Edits to an antibody Fv against a KTSC domain-containing protein

The target is a KTSC domain-containing protein from unclassified Caudoviricetes, possibly a single domain of it.

Target sequence (residues cited without a prefix): MALPGEMLKVTFPAKIYIASTMYEFSVELDYTFWEDGSYTTFQVRMLVPGWPESVFPLQFKESLLKDQNFKSQMTKHIQKVRHYELNGG

Starting Fv (heavy chain H: and light chain L:, each numbered sequentially): VH: EVQLQQSGPELVKPGASVKMSCKASGYTFTDYFMHWVKQKPGQGLEWIGFILPKNNEAKYNEKFKGKATLTSDKSSSTAYMELSSLTSKDSAVYYCARSTLTSQTLDYWGQGTTLTVSS VL: DVLMTQTPLSLPVSLGDQASISCRSSQSLLYRKGYNLLEWYLQKPGQSPKLLIYKASNRFSGVPDRFSGSGSGTDFTLKISRVEAEDLGVYYCFQTNYSQLTFGGGTKLEIK

Predicted structure:
Amino acid sequence: MALPGEMLKVTFPAKIYIASTMYEFSVELDYTFWEDGSYTTFQVRMLVPGWPESVFPLQFKESLLKDQNFKSQMTKHIQKVRHYELNGG
Amino acid sequence: EVQLQQSGPELVKPGASVKMSCKASGYTFTDYFMHWVKQKPGQGLEWIGFILPKNNEAKYNEKFKGKATLTSDKSSSTAYMELSSLTSKDSAVYYCARSTLTSQTLDYWGQGTTLTVSS
Amino acid sequence: DVLMTQTPLSLPVSLGDQASISCRSSQSLLYRKGYNLLEWYLQKPGQSPKLLIYKASNRFSGVPDRFSGSGSGTDFTLKISRVEAEDLGVYYCFQTNYSQLTFGGGTKLEIK
Repeated sequence: MALPGEMLKVTFPAKIYIASTMYEFSVELDYTFWEDGSYTTFQVRMLVPGWPESVFPLQFKESLLKDQNFKSQMTKHIQKVRHYELNGG
Repeated sequence: EVQLQQSGPELVKPGASVKMSCKASGYTFTDYFMHWVKQKPGQGLEWIGFILPKNNEAKYNEKFKGKATLTSDKSSSTAYMELSSLTSKDSAVYYCARSTLTSQTLDYWGQGTTLTVSS
Repeated sequence: DVLMTQTPLSLPVSLGDQASISCRSSQSLLYRKGYNLLEWYLQKPGQSPKLLIYKASNRFSGVPDRFSGSGSGTDFTLKISRVEAEDLGVYYCFQTNYSQLTFGGGTKLEIK
């Protein structure tokens, strides 16, 4: 069982808009969680088959982590993983 | 042997900024968080924040947002803290301390950097 | 933020005495009925703090067994079974259960 402050990863399909077109990319998120239900994010990586992660500029990834729609998706998937782990699996 | 070597004492004027360093040795720098802790003369300890050197992401105590900026340089195994808009309230000893990626337990500490803000 | 209250503020002792230091938190530090995320540090005069105890009761490497930590939830105790001169200084508790990490105010162990 992971502890508060532990560095964790979650991978999920994220819906991301670029120039008004919705794309679904797999993303991998580095995060920690805390007893109060909050989490701290450290990094997002874009997992697009056939494309190196380096094609995604740091500024894009930074703005994605601040985007409310993406934040909602992160919260949903982090809470799902935490719920699964806390209830034995 | 794990060592955290901090930069020397600083004497600065109010309104200036200062950047202090914490050089790590004896372990893999990117496998640990680095924390910063403030101690005013004759007072207790106050957590400032931590940084993950692997990707240079930091989390701050809300009281220090806008005051402290944490960065790191993987190539030199060195963590940095910059303090801005200095006042006499910032006069303190500042420590770096590391934690593993599995907990925020501060297992090794630097020797401290004394900052004096004086007009 | 989690308030960490230590008592006493100052604990005068004679060498060889048993000492007991309390730390109380405003929120439970017991994570999921498993671990209490509470630590003890000692800052000797003129030195940086050093880790003594993690997860409430586990001694860090090299810490003498005269130091013991106990407690759960919101109430924690550090005991020193036989105080030596090298044990003098200020003891701090620290919590890592919540994202705004917080120290207790400190307890100074000093000679009578």

Every structure and binding outcome here is a prediction from a modeled interface, not a measurement.

Engineered into the starting design, L:Y98E is predicted to loosen binding. The CDR-L3 tyrosine lies against E35 and D36, and the mutant yields no reliable pose. A glutamate beside these acidic residues probably brings repulsion, besides giving up the ring's surface.

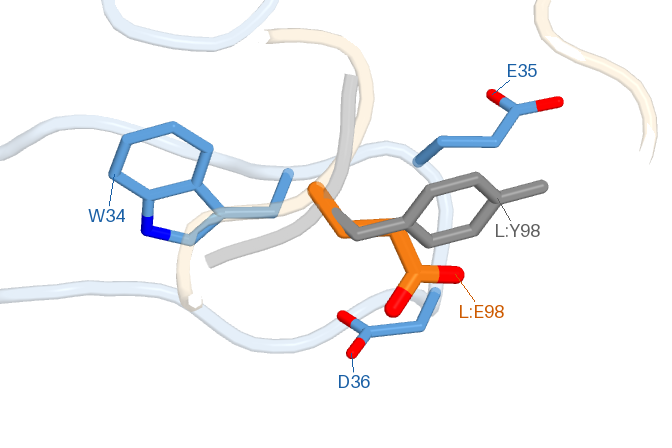
L:Y98E is overlaid on the earlier pose near W34, E35 and D36, with the old side chain gray, the new one orange and target residues blue. Here and below, any dashes link polar atoms that lie close in one sampled model; some don't hold up in repeat predictions, and the text doesn't count them.

As a result of L:Y35G, predicted affinity roughly holds. The CDR-L1 tyrosine touches L3, whereas glycine makes no lasting contact, and H:K54 now sits near the like-charged K9. The ring appears to contribute little, but with no gain the starting design stays.

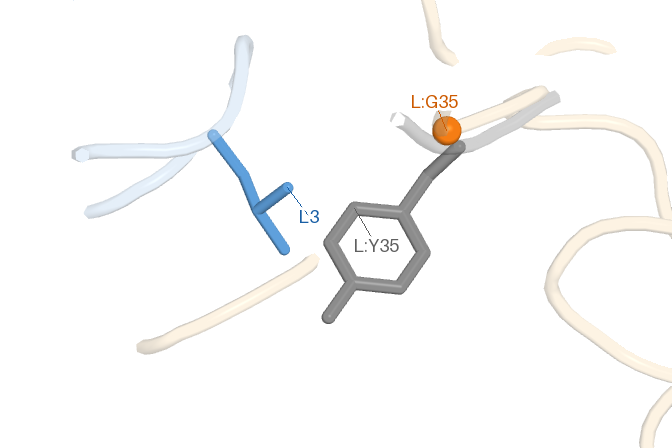
L:Y35G is shown with L3.

If H:Q104T goes ahead, the starting design is expected to remain the better binder. The CDR-H3 glutamine hydrogen-bonds to the G5 backbone and rests against W34. The mutant cannot be placed with confidence, perhaps because threonine is too short to do both.

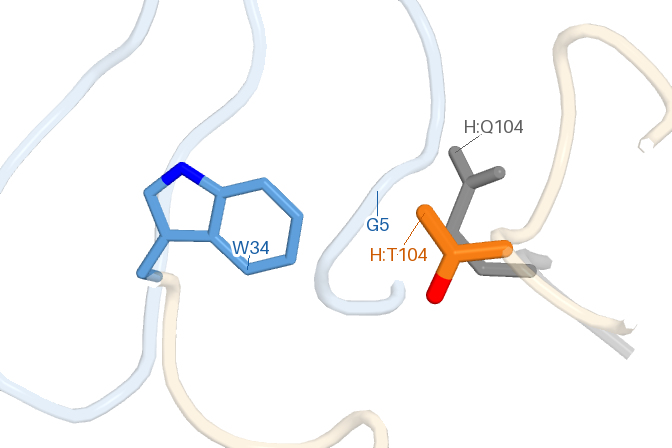
H:Q104T is shown with G5 and W34.

Introducing H:E57K weakens predicted binding. The CDR-H2 glutamate lies against F42, and with lysine the pose becomes uncertain. The glutamate has no salt bridge to the target to lose, so the contacts do not explain the cost of reversing its charge.

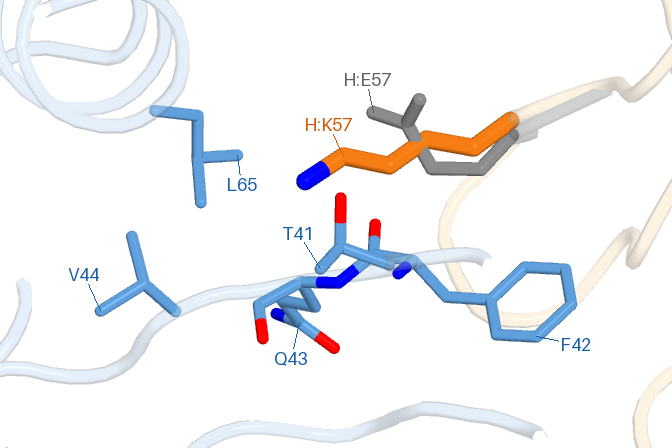
H:E57K is overlaid on the earlier pose beside T41, F42, Q43, V44 and L65.

With H:F50Y, computed affinity is about unchanged. This CDR-H2 ring keeps its contact with F42 but loses W34. Elsewhere H:F33 gains M7, while H:N55 leaves F42 and L:Y31 leaves M1. The added hydroxyl seems to be tolerated without benefit, and the edit is not kept.

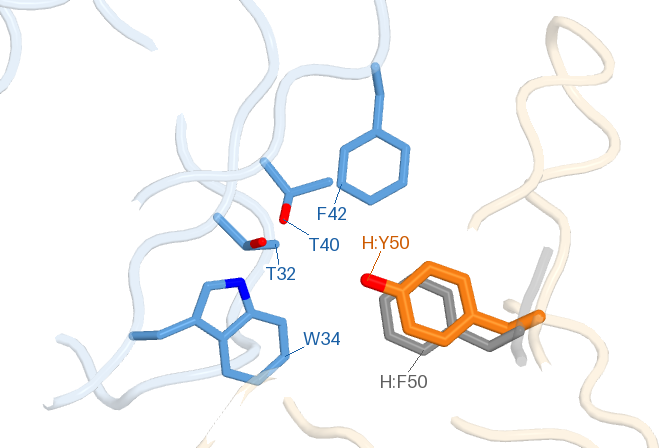
H:F50Y is shown with T32, W34, T40 and F42.

If L:T96V is made, the starting design is predicted to be matched as a binder. Threonine and valine are similar in shape, and each only grazes P4 and W34 from CDR-L3, which probably explains the indifference. Threonine stays.

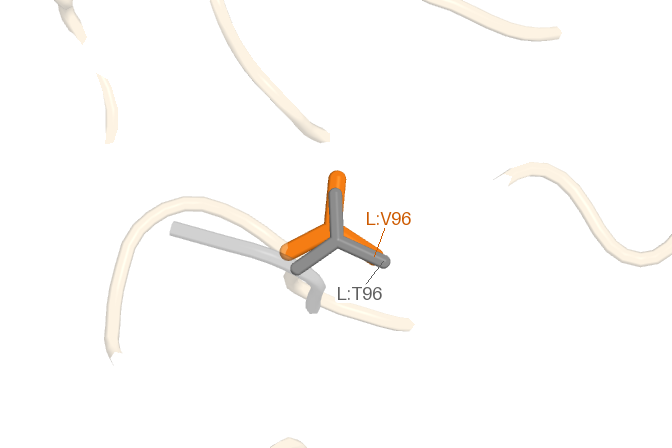
L:T96V is shown with no target residue near enough to draw.

Built into the starting design, H:F33I loosens modeled binding. The CDR-H1 phenylalanine meets F42, and the isoleucine mutant has no dependable pose. Hydrophobicity alone seems insufficient here, and the reach or flat face of the ring may matter.

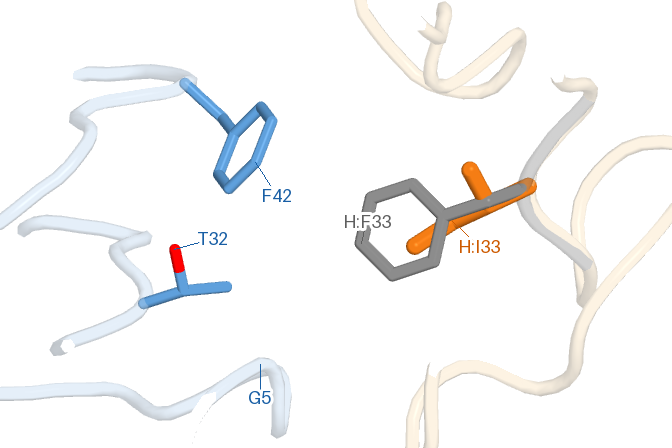
H:F33I is overlaid on the earlier pose near G5, T32 and F42.

As a result of L:L37V, predicted affinity decreases. The CDR-L1 leucine sits against P4, and the mutant's placement is unresolved. Valine is also nonpolar but is shorter and branches nearer the backbone, so it may fail to reach the proline.

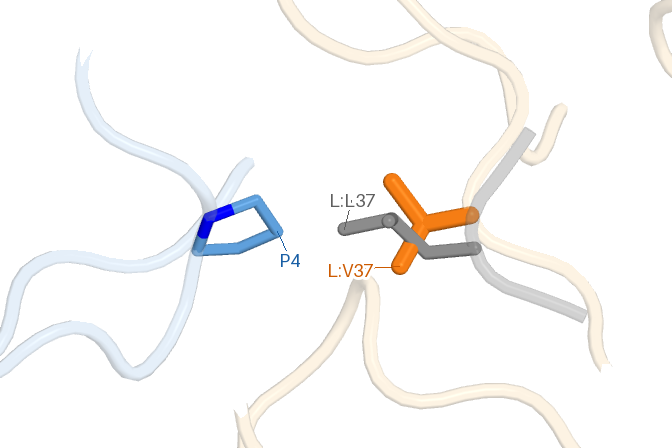
L:L37V is shown with P4.

If L:Y31L goes ahead, the starting design is expected to be outperformed. The CDR-L1 tyrosine spans M1, L3, P4, F33 and E35, while leucine retains only P4 and E35. However, H:K59 gains W34, L:K33 gains M1 and L:S99 forms a backbone hydrogen bond to D36, although L:N97 loses its packing against E35. The smaller side chain may let neighboring loops settle more favorably. This mutant becomes the best design so far.

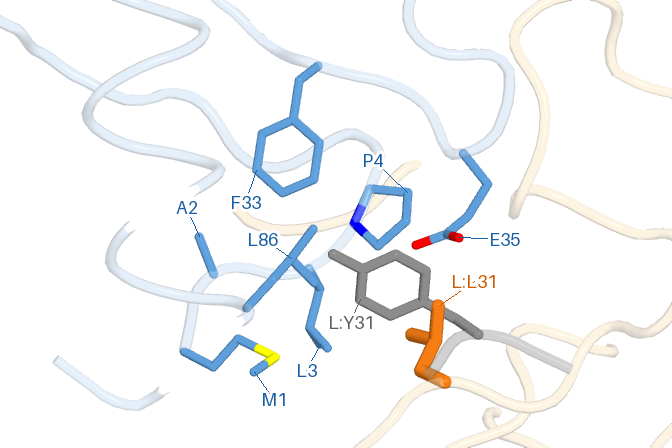
L:Y31L is shown with M1, A2, L3, P4, F33, E35 and L86.

Engineered into the best design so far, L:Y35R is predicted to tighten binding greatly. Arginine keeps the tyrosine's contact with L3 and extends to M1. L:R32 gains N87 and G88 while losing a hydrogen bond to the L86 backbone, L:N97 adds a hydrogen bond to E35, and L:L31 leaves E35. Since glycine here was neutral in the starting design, the gain probably comes from arginine's reach and the accompanying shifts, not from removing the ring. The edit is carried forward with L:Y31L.

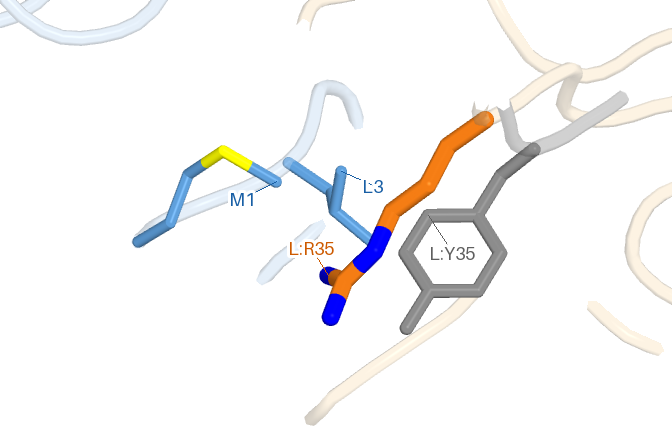
L:Y35R is shown with M1 and L3.

Following L:N97L, predicted affinity falls sharply. In CDR-L3, leucine preserves the backbone-to-backbone hydrogen bond with E35 and lies against P4 and E35, but cannot supply asparagine's additional hydrogen bond. L:R32 also loses G88, L:R35 loses M1 and L:L37 loses L3. Nonpolar bulk appears a poor substitute for a polar partner to E35.

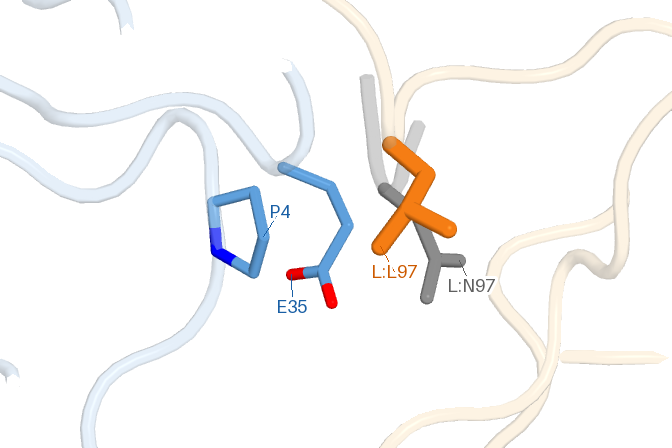
L:N97L is shown with P4 and E35.

If L:L101W is adopted, the best design so far is expected to remain by far the better binder. The CDR-L3 leucine rests against W34, and the mutant gives no trustworthy pose. A second indole may simply be too large for this space.

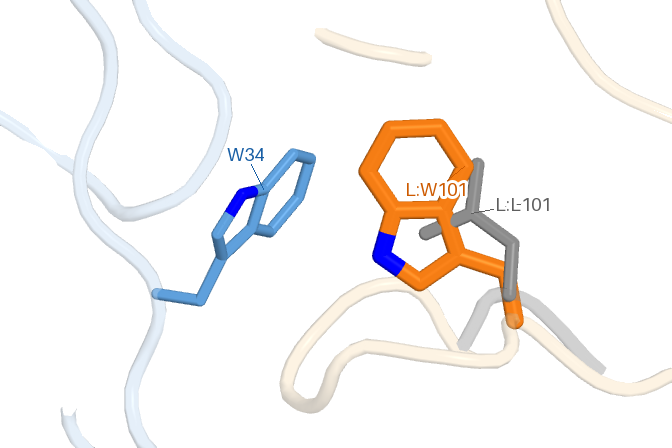
L:L101W is overlaid on the earlier pose beside W34.

Placed in the best design so far, H:L101K loosens predicted binding. Lysine keeps both the backbone hydrogen bond and the packing that this CDR-H3 leucine makes with M7. L:L31 regains E35, but H:Q104 loses W34 and L:R32 loses N87 and G88. The local contacts do not explain the decline, though a charge beside methionine may be unfavorable.

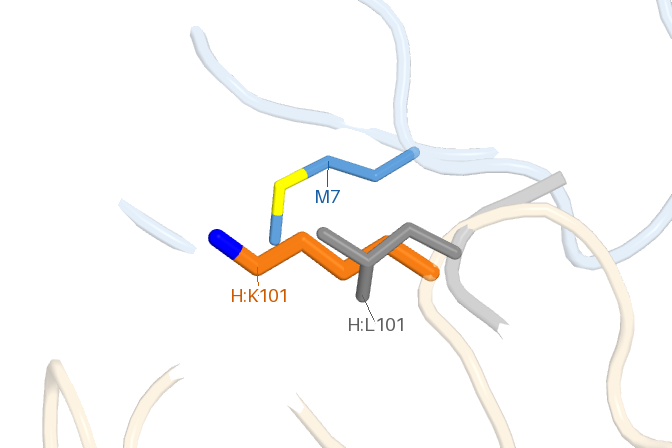
H:L101K is shown with M7.

As a result of H:N55Y, predicted affinity increases. The CDR-H2 asparagine touches F42 and Q43. Tyrosine keeps both, reaches D30, and hydrogen-bonds to D30 and R45. Its ring probably suits the surface around F42 while carrying a hydroxyl, which can both donate and accept, to these charged strand residues. The edit joins the best design so far.

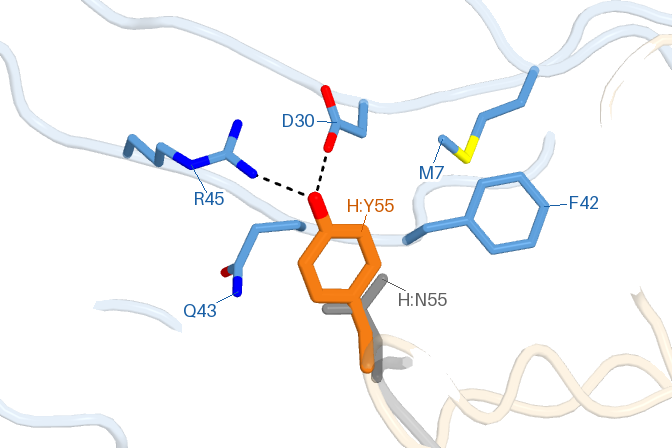
H:N55Y is shown with M7, D30, F42, Q43 and R45.

If L:N97G goes ahead, the best design so far is predicted to stay the stronger binder. Glycine retains the backbone pairing with E35 but not the additional hydrogen bond. L:L31 picks up E35, while L:R32 loses N87 and G88 and L:L37 loses L3. With leucine also unfavorable, asparagine's amide is the likely asset.

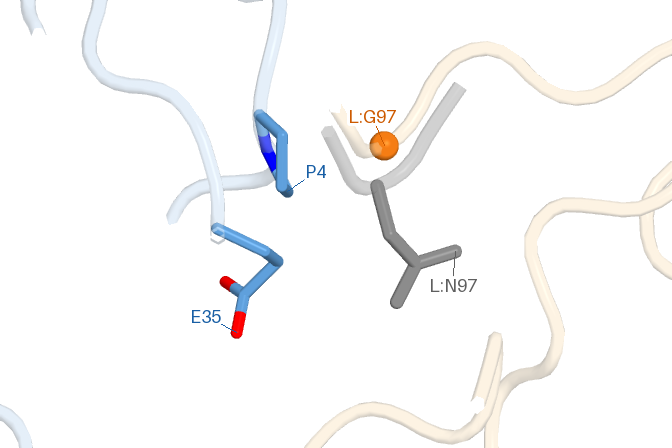
L:N97G is shown with P4 and E35.

Engineered into the best design so far, L:S99A is predicted to loosen binding substantially. The CDR-L3 serine touches W34 and hydrogen-bonds to D36 and S38, with a backbone bond to D36 as well. Alanine keeps only the W34 contact, suggesting that the hydroxyl anchors this part of the loop.

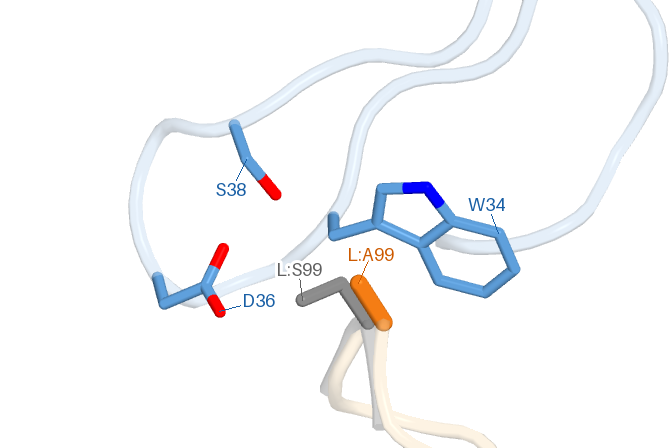
L:S99A is shown with W34, D36 and S38.

With H:F33R, computed affinity drops steeply. The CDR-H1 ring that meets F42 gives way to a flexible, charged chain, and no convincing pose emerges. Together with the isoleucine mutant, this suggests a preference for an aromatic partner to F42.

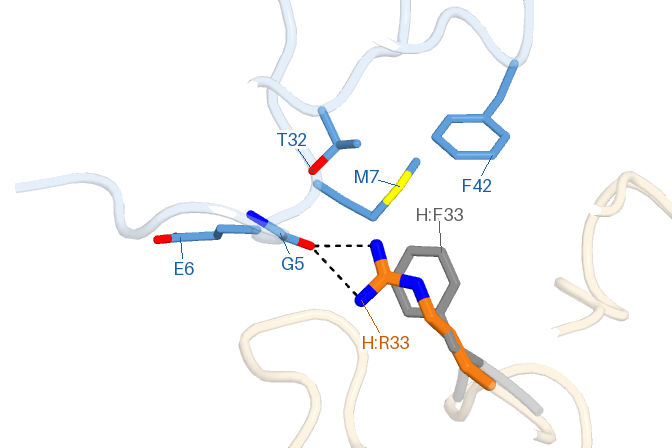
H:F33R is shown with G5, E6, M7, T32 and F42.

The best design overall combines L:Y31L, L:Y35R and H:N55Y. It has a confidently modeled interface and is predicted to bind far better than the start.

Final sequence: VH: EVQLQQSGPELVKPGASVKMSCKASGYTFTDYFMHWVKQKPGQGLEWIGFILPKYNEAKYNEKFKGKATLTSDKSSSTAYMELSSLTSKDSAVYYCARSTLTSQTLDYWGQGTTLTVSS VL: DVLMTQTPLSLPVSLGDQASISCRSSQSLLLRKGRNLLEWYLQKPGQSPKLLIYKASNRFSGVPDRFSGSGSGTDFTLKISRVEAEDLGVYYCFQTNYSQLTFGGGTKLEIK

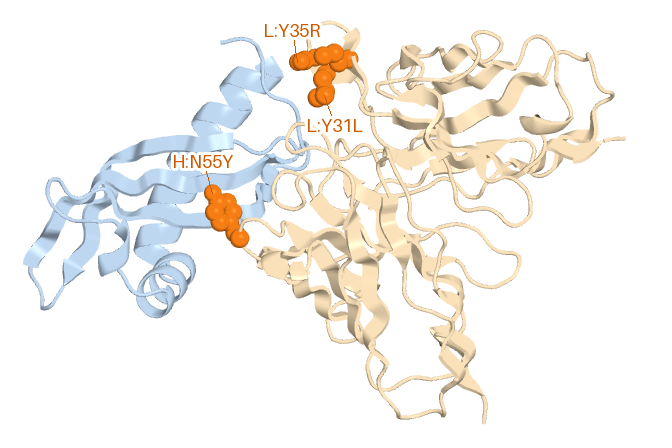
The final complex is shown with the target pale blue, the binder pale orange and the side chains that differ from the start as orange spheres.

The predictions favor a binder that covers the strand residues W34 and F42 with aromatic and nonpolar side chains and hydrogen-bonds around them. That means phenylalanine at H:33, an aromatic ring at H:50, leucine at L:101, and tyrosine at H:55 to reach D30 and R45. The acidic E35–D36 loop and nearby S38 favor neutral polar partners, namely L:N97 and L:S99, with L:Y98 alongside. The target's N-terminal stretch favors leucines at L:31 and L:37 against P4, arginine at L:35 against L3, glutamine at H:104 for the G5 backbone, and leucine at H:101 against M7. In the final model L:R32 also forms a salt bridge with E85, though no mutant tests it.

The predictions disfavor an acid at L:98, positive charge at H:33, H:57 or H:101, and a bulky ring at L:101. They also disfavor shortening L:L37 or H:Q104, replacing the H:F33 ring with an aliphatic group, and removing the hydrogen-bonding groups of L:N97 or L:S99.